User: The target is an AMP-dependent synthetase/ligase domain-containing protein from Percomorphaceae.

Target sequence: MPARTLQDLVSAAASLHPDRAAVLYDSGSGETPGSLLYREVVQLAEDLSAALLQNCSPRGGAVGLYCSDDLLVPAWILGILQSSAAYVPLDPEAPGLLTARVMSQCGLKYCAVKRDLVQINITFIP

Starting minibinder, 65 residues: MEIEIDEEGDDEDGPYVLVLRSSKNKGRRYELNLYDISKKEAKEVAERVAKKILGFLYVKVYRKS

Structure prediction before any mutation:
């Protein structure tokens, strides 16, 4: 029997329980954790996966996610996985030399870059 | 990269929580709820996800209390 992927599980849960909390994000600051519903997670993941498939060839490769810690990160990771790519975290606050080293070591060709709270863009790495 | 599954309880069915956290900043973490899933499948899913995460993040799975 083929095993279900994480994406399959999340999509199935979203179908049955679209308004149930799927993601909790705890910043460690003592603030109330943020949350995303399954329908929100699926929508974000599908949007990123579609953008990756339309703009590059992610399958079998790695895609960096260039953003600070954010409630939306797990949904974007799911979108990267849904495109059949490995996920590589990239920290905007890290020194540029360290970021370049990570990109080189992981063989990154594509990077998803957060532009605002809900928009993410794909940048090719030369 | 670490994978951890809660071994308490005899209940094979969830819900389970997939935990993602930075190995550098352990005060920050993301939790993804997994429903309608057995302990065995939750472990297998976590292992597959961990193989697809590169860099400084790690994955844990435990039963949601």
């Amino acid at each position: 029997m083929p095993a279900r992927t994480l994406q399959d599980l999340v999509s199935a849960a979203a179908s049955l329980h679209p308004d149930r909390a799927a993601v909790l994000y705890d910043s460690g600051s003592g603030e109330t954790p943020g949350s995303l519903l399954y329908r929100e997670v699926v929508q974000l993941a599908e949007d990123l996966s579609a953008a990756l498939l339309q703009n590059c060839s992610p399958r079998g490769g790695a895609v960096g996610l260039y953003c600070s810690d954010d409630l939306l990160v797990p949904a974007w990771i799911l979108g990267i996985l849904q495109s059949s790519a490995a996920y590589v975290p990239l920290d905007p606050e890290a020194p540029g030399l360290l970021t370049a080293r990570v990109m080189s070591q992981c063989g990154l060709k594509y990077c998803a870059v957060k532009r605002d709270l809900v928009q993410i863009n794909i940048t090719f790495i030369p | 990269m670490e994978i951890e599954i809660d071994e308490e309880g005899d209940d094979e069915d969830g819900p389970y929580v997939l935990v993602l956290r930075s190995s550098k900043n352990k005060g920050r973490r993301y939790e993804l709820n997994l429903y309608d899933i057995s302990k065995k499948e939750a472990k297998e899913v976590a292992e597959r996800v961990a193989k697809k995460i590169l860099g400084f993040l790690y994955v844990k799975v435990y039963r949601k209390s």

What does the site look like?

Model: The target offers a strand edge from Ala22 to Asp26, which pairs with the binder's third strand. Around it lie the target's hydrophobic Leu6, Leu9 and Tyr87 and its charged Arg4 and Asp69. All structures and binding outcomes here are computed rather than measured. Each step modifies the best design so far, called the reference.

User: Binder Leu54, in a loop, touches target Val88 and shares a backbone hydrogen bond with Tyr87. Is L54P expected to increase affinity?

Model: Yes, an increase is expected, and L54P enters the reference. Proline gives up the hydrogen bond but rests against target Tyr87 and Pro89, while binder Lys24 gains a bond to the backbone of target Leu90. The rigid ring may hold the loop in a shape that suits this surface.

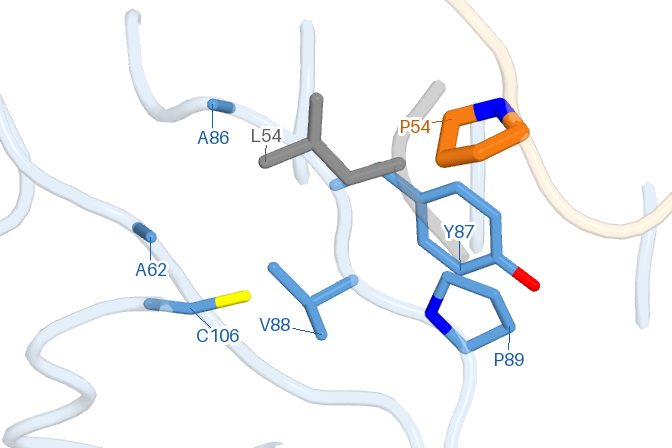
L54P, with the old side chain gray, the new one orange, and target residues including Tyr87, Val88 and Pro89 blue. Dashes in these pictures mark polar contacts in a single prediction; the text follows the consensus of the predictions, so the two can differ.

User: Binder Arg29 pairs its backbone with target Asp26. Could R29F weaken the interaction?

Model: Unlikely; it is predicted to stay similar, so the reference stands. Phenylalanine keeps the pairing and adds side-chain contact with target Asp26. This strand position probably contributes mostly through its backbone.

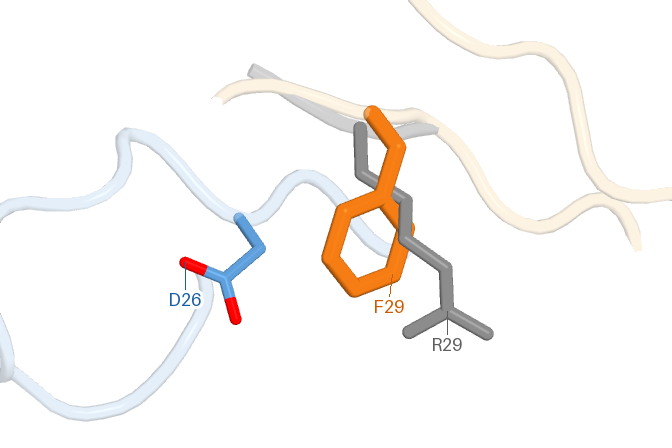
R29F beside target Asp26.

User: On the same strand, binder Asn33 hydrogen-bonds to the backbone of target Ala21, and its own backbone bonds to target Ala22 and Tyr38. How does N33Y look for binding?

Model: Unremarkable, with predicted binding unchanged, and it is not kept. Tyrosine preserves the bonds made by the binder's backbone and swaps the one to target Ala21 for contact with Leu24, perhaps an even trade.

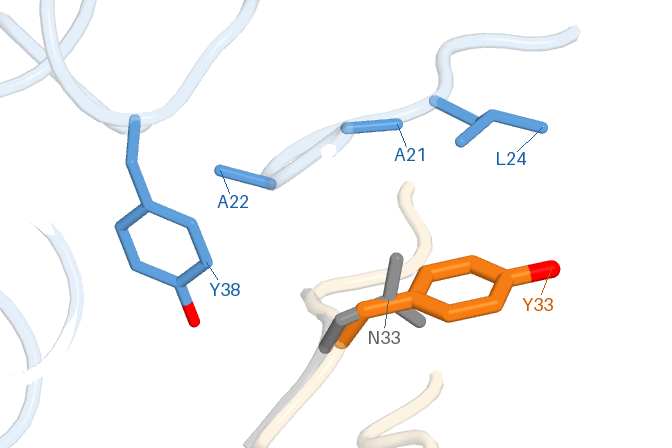
N33Y among target Ala21, Ala22, Leu24 and Tyr38.

User: Binder loop residue Ile53 nestles against target Ile77, Leu81 and Tyr87. Is it true that I53L would impair recognition?

Model: Not true; modelled recognition stays steady, and Ile53 remains. Leucine loses target Leu81 but still reaches Ile77 and Tyr87, so a similar hydrophobic side chain seems sufficient.

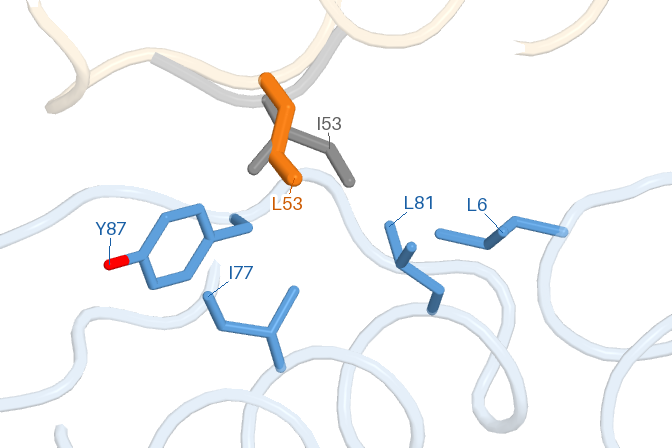
I53L with target Leu6, Ile77, Leu81 and Tyr87.

User: Binder Asp36, in a loop, hydrogen-bonds to target His17 and, through its backbone, to Arg4. Should D36N increase affinity?

Model: No; no change is expected, and the reference stays. Asparagine retains the backbone bond to target Arg4 and drops the one to His17, which suggests the latter adds little.

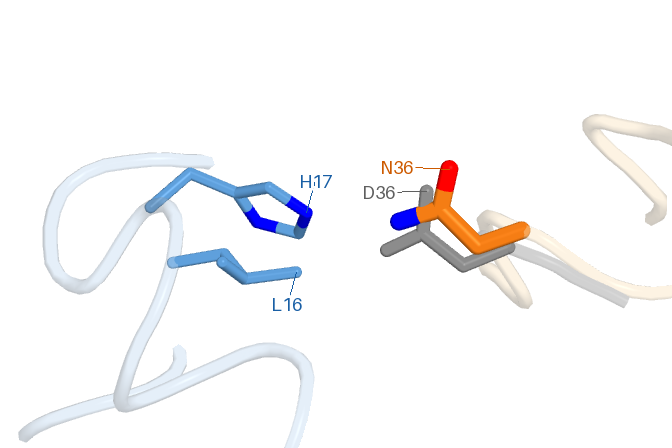
D36N near target Leu16 and His17.

User: Back at binder Asn33, with its bonds to target Ala21, Ala22 and Tyr38, could N33E weaken the interaction?

Model: Unlikely; computed binding is similar, so it is set aside. The bond to target Ala21 goes, while those to Ala22 and Tyr38 persist. They use the binder's backbone, which probably explains the tolerance.

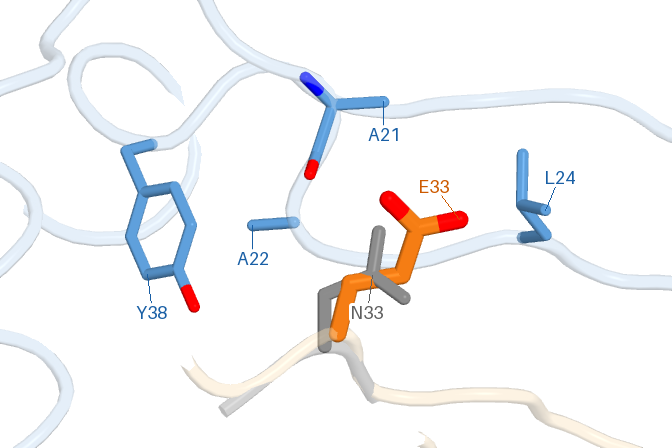
N33E with target Ala21, Ala22, Leu24 and Tyr38.

User: Its strand neighbor Leu32 lies against target Leu6, Val10 and Ala22. How does L32V look?

Model: Neutral in the prediction, so Leu32 stays. The shorter valine only grazes target Leu6, Ala22 and Val23. Binder Leu18 and Val49 now meet target Leu6, possibly compensating.

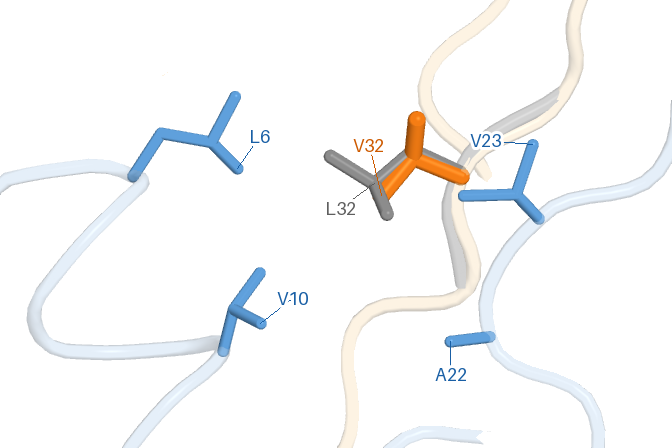
L32V facing target Leu6, Val10, Ala22 and Val23.

User: Binder Tyr30, also on that strand, contacts target Tyr25, Val73 and Pro74, and hydrogen-bonds to Asp69 and the Asp70 backbone. Y30H would impair recognition: true?

Model: True, recognition is predicted to suffer, and Tyr30 stays. Histidine keeps target Tyr25, Pro74 and the Asp70 bond and adds Leu71, but loses Asp69 and Val73. Binder Lys24 also loses its hold on target Cys67, Asp69 and Leu90. Tyrosine's longer reach and hydroxyl probably help organize this polar cluster.

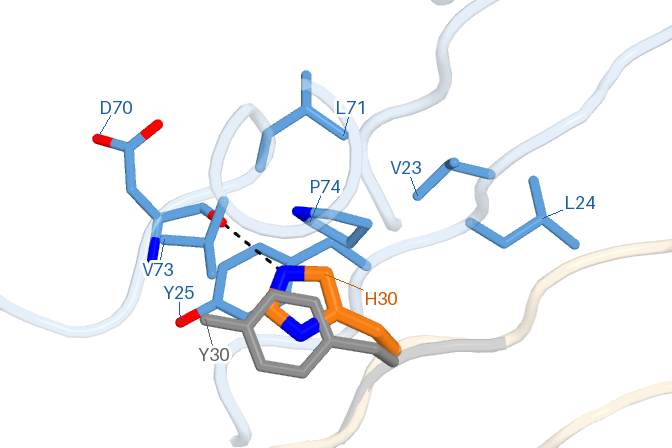
Y30H amid target Tyr25, Asp70, Leu71, Val73 and Pro74.

User: Ser22, on the binder's second strand, also hydrogen-bonds to target Asp69. Is S22E expected to raise affinity?

Model: No; a decrease is expected, so it is dropped. Glutamate replaces the bond with a negative charge close to target Asp69, and binder Lys24 loses the same contacts again. Repulsion between the carboxylates is the likely cause.

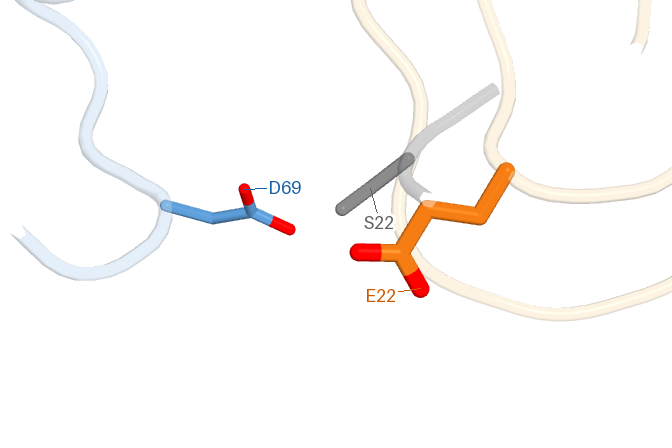
S22E next to target Asp69.

User: Glu41, in the binder's helix, forms a salt bridge with target Arg4. Could E41P weaken the interaction?

Model: Yes, weaker binding is predicted, and the reference holds. Proline makes no lasting contact with the target. Losing the bridge may be responsible, though proline also lacks the backbone hydrogen-bond donor a helix relies on.

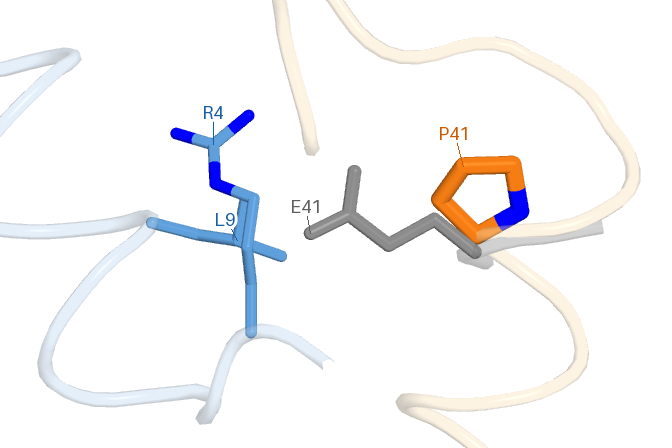
E41P with target Arg4 and Leu9.

User: Binder loop residue Ile37 brushes target Arg4 and Leu9, near that Glu41 bridge. How does I37A+E41L look?

Model: Poor; modelled binding deteriorates, and neither mutation is kept. Alanine has no stable contact, and leucine only skims target Leu9, with the bridge gone. Binder Leu32 and Val45 also lose contacts with the target helix. Lost charge pairing and looser packing could both matter; this step cannot separate them.

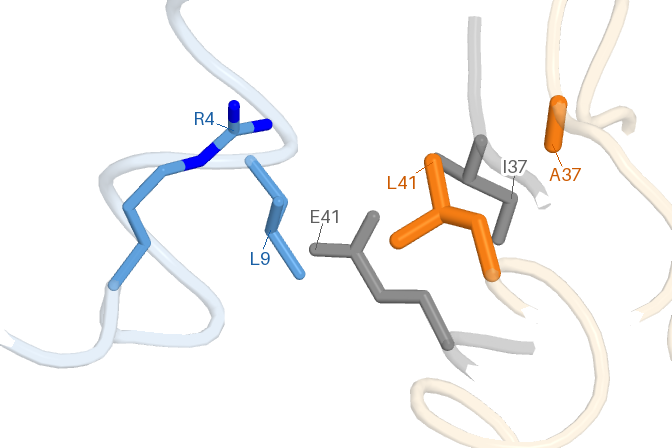
I37A+E41L near target Arg4 and Leu9.

User: Binder loop residue Gly27 lightly touches target Asp26, Ser27 and Gly28, while binder Asn33 bonds to target Ala21, Ala22 and Tyr38. Would G27K+N33I impair recognition?

Model: No; recognition is predicted to improve, and both mutations join the reference. Lysine makes the same faint contacts as glycine. Isoleucine keeps the bonds to target Ala22 and Tyr38 and settles against Ala21 and Leu24. Its branched, hydrophobic side chain may suit the strand, but neither mutation can be credited alone.

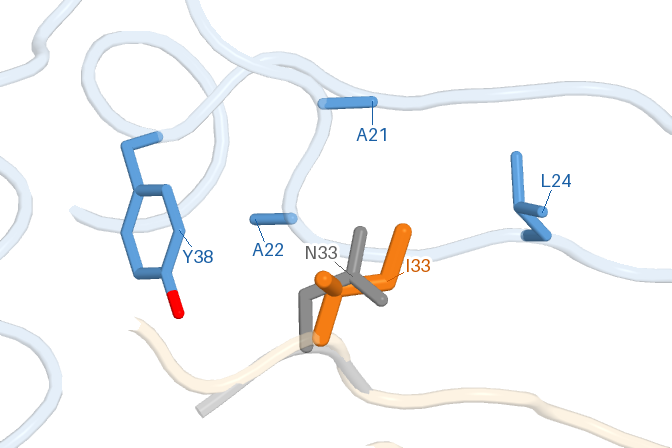
N33I against target Ala21, Ala22, Leu24 and Tyr38.

User: Binder Arg29 still pairs with target Asp26, and Lys52 in the binder's helix now has no consistent contact. Is R29F+K52L expected to increase affinity?

Model: No; no change is expected, and neither is carried forward. Phenylalanine again pairs with and leans on target Asp26, while leucine just reaches target Leu81 and Tyr87. These additions seem too superficial to help.

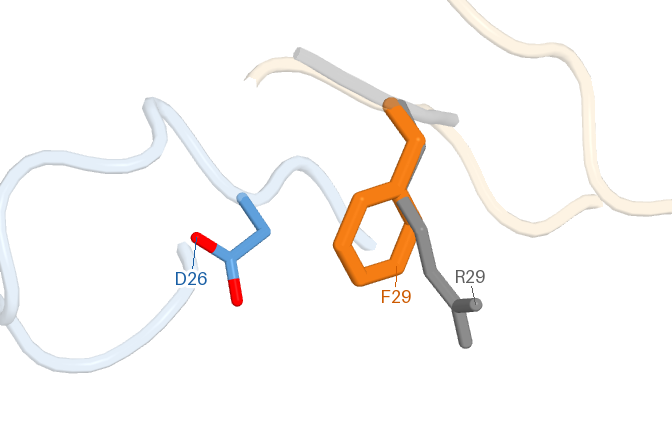
R29F, from R29F+K52L, beside target Asp26.

User: Tyr16, on the binder's second strand, has no regular target contact, and binder loop residue Gly55 grazes target Pro89. Could Y16W+G55K weaken the interaction?

Model: Yes, the predicted weakening is large, and the pair is discarded. Tryptophan stays out of contact. Lysine bridges to target Asp69 and touches Tyr87 and Pro89, but binder Ser22 and Lys24 lose their contacts with that aspartate. The new salt bridge may come at the expense of a better arrangement.

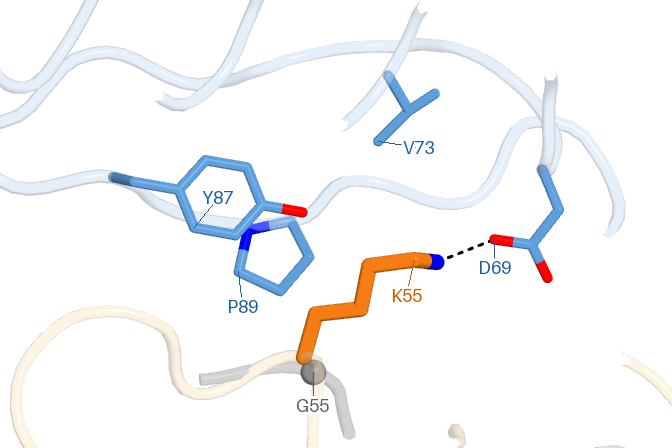
G55K with target Asp69, Val73, Tyr87 and Pro89.

User: How does G55K look alone, replacing that glycine by target Pro89?

Model: Very poor; computed binding deteriorates sharply even without Y16W, so Gly55 stays. Here lysine finds no steady partner, yet binder Ser22 and Lys24 again let go of target Asp69. The common problem is therefore probably not the salt bridge: the loop may need glycine's small size or backbone freedom.

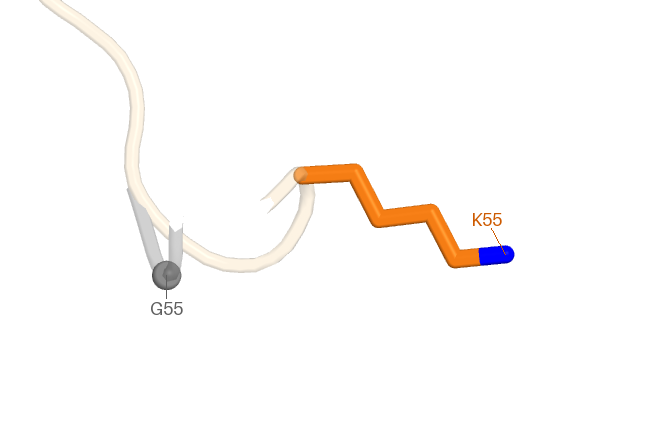
G55K with the old binder laid onto the new pose, and no target residue close enough to draw.

User: Binder Leu32 now touches target Leu6, and binder Pro54 rests on target Tyr87 and Pro89. Is it true that L32F+P54A would impair recognition?

Model: True, impairment is predicted, and the reference is unchanged. Phenylalanine reaches target Leu6, Val23 and Pro74. Alanine restores the backbone bond to target Tyr87 but lacks proline's packing, and binder Lys24 loses target Cys67, Asp69 and Leu90. That fits a loop-shaping role for proline, although the bulkier phenylalanine could also be responsible.

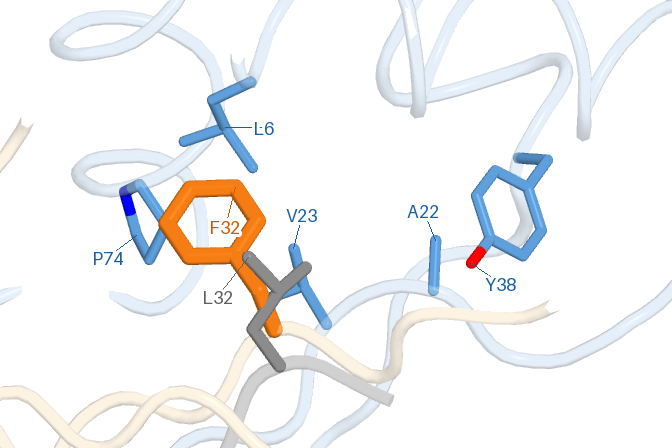
L32F among target Leu6, Ala22, Val23, Tyr38 and Pro74.

User: Leu34, on the binder's third strand, makes only glancing contact with target Leu6 and Tyr38. Should L34R increase affinity?

Model: No; a large decrease is expected, so Leu34 remains. Arginine merely brushes target Tyr38, and hydrogen bonds vanish from binder Tyr30 to target Asp69 and from binder Lys24 to target Leu90. The local contacts do not explain so large a loss; a charge in hydrophobic surroundings might disturb the binder's fold or seating.

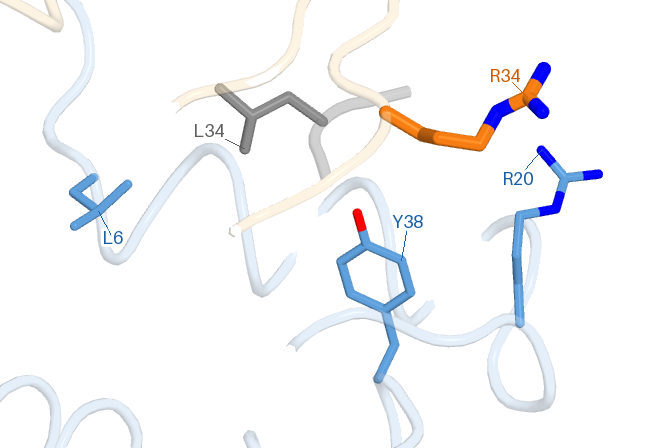
L34R near target Leu6, Arg20 and Tyr38.

User: Binder Ile33 lies against target Ala21 and Leu24, with backbone bonds to Ala22 and Tyr38. Could I33Y weaken the interaction?

Model: Unlikely; it is predicted to stay similar, and Ile33 is retained. Tyrosine keeps those bonds and the contact with target Leu24. Since it also matches asparagine in the earlier step, this position looks permissive, and the gain from G27K+N33I need not come from isoleucine.

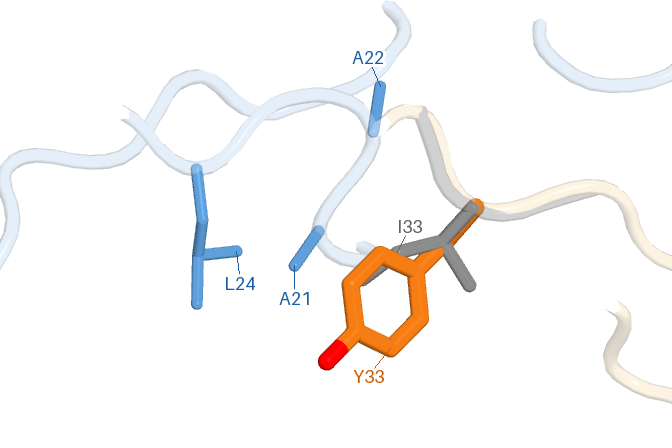
I33Y with target Ala21, Ala22 and Leu24.

User: Arg48, in the binder's helix, touches target Ala3 and hydrogen-bonds to the Arg4 backbone. How does R48W look?

Model: Promising: predicted binding improves, and R48W enters the reference. Tryptophan exchanges those contacts for packing against target Pro2 and Leu6, and binder Glu44 also meets target Pro2. The broad ring probably covers this nonpolar patch better than a flexible, charged chain.

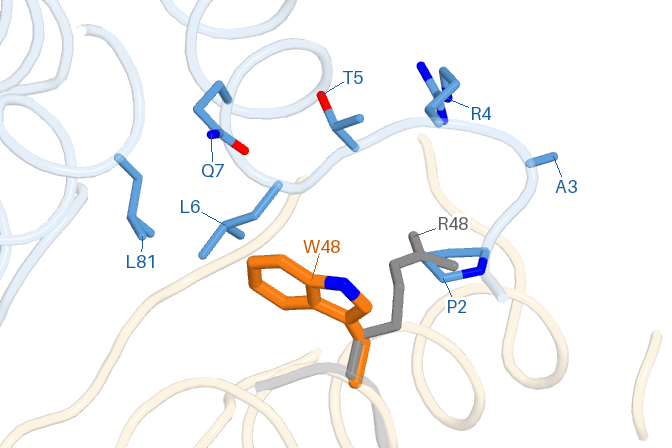
R48W by target Pro2, Ala3, Arg4 and Leu6.

User: Which design is best overall, and what does this target want from a binder?

Model: The best carries G27K+N33I+R48W+P54's parent mutation L54P, and is predicted to bind far better than the start, with a confidently modelled interface.

Final sequence: MEIEIDEEGDDEDGPYVLVLRSSKNKKRRYELILYDISKKEAKEVAEWVAKKIPGFLYVKVYRKS

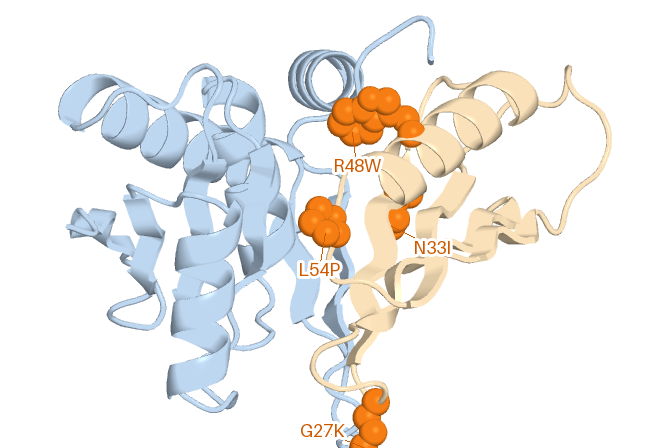
The whole final complex, with the target pale blue, the binder pale orange, and side chains that differ from the start as orange spheres.

The predictions favor a binder strand whose positions 29, 31 and 33 pair with the backbones of target Asp26, Leu24 and Ala22, with latitude in the side chains at 29 and 33. Around target Asp69, they favor the binder's small polar Ser22, its Lys24, and the ring and hydroxyl of Tyr30. On the binder's helix, they favor acidic Glu41 opposite target Arg4 and a large aromatic at 48 over target Pro2 and Leu6. In the following loop, they favor a hydrophobic residue at 53, proline at 54 against target Tyr87 and Pro89, and glycine at 55.

They disfavor glutamate at binder position 22, histidine at 30, proline at 41 and, most strongly, arginine at 34 or lysine at 55. A residue with little target contact is not necessarily free to change, and new contacts appear to be a poor trade when the network around target Asp69 is lost.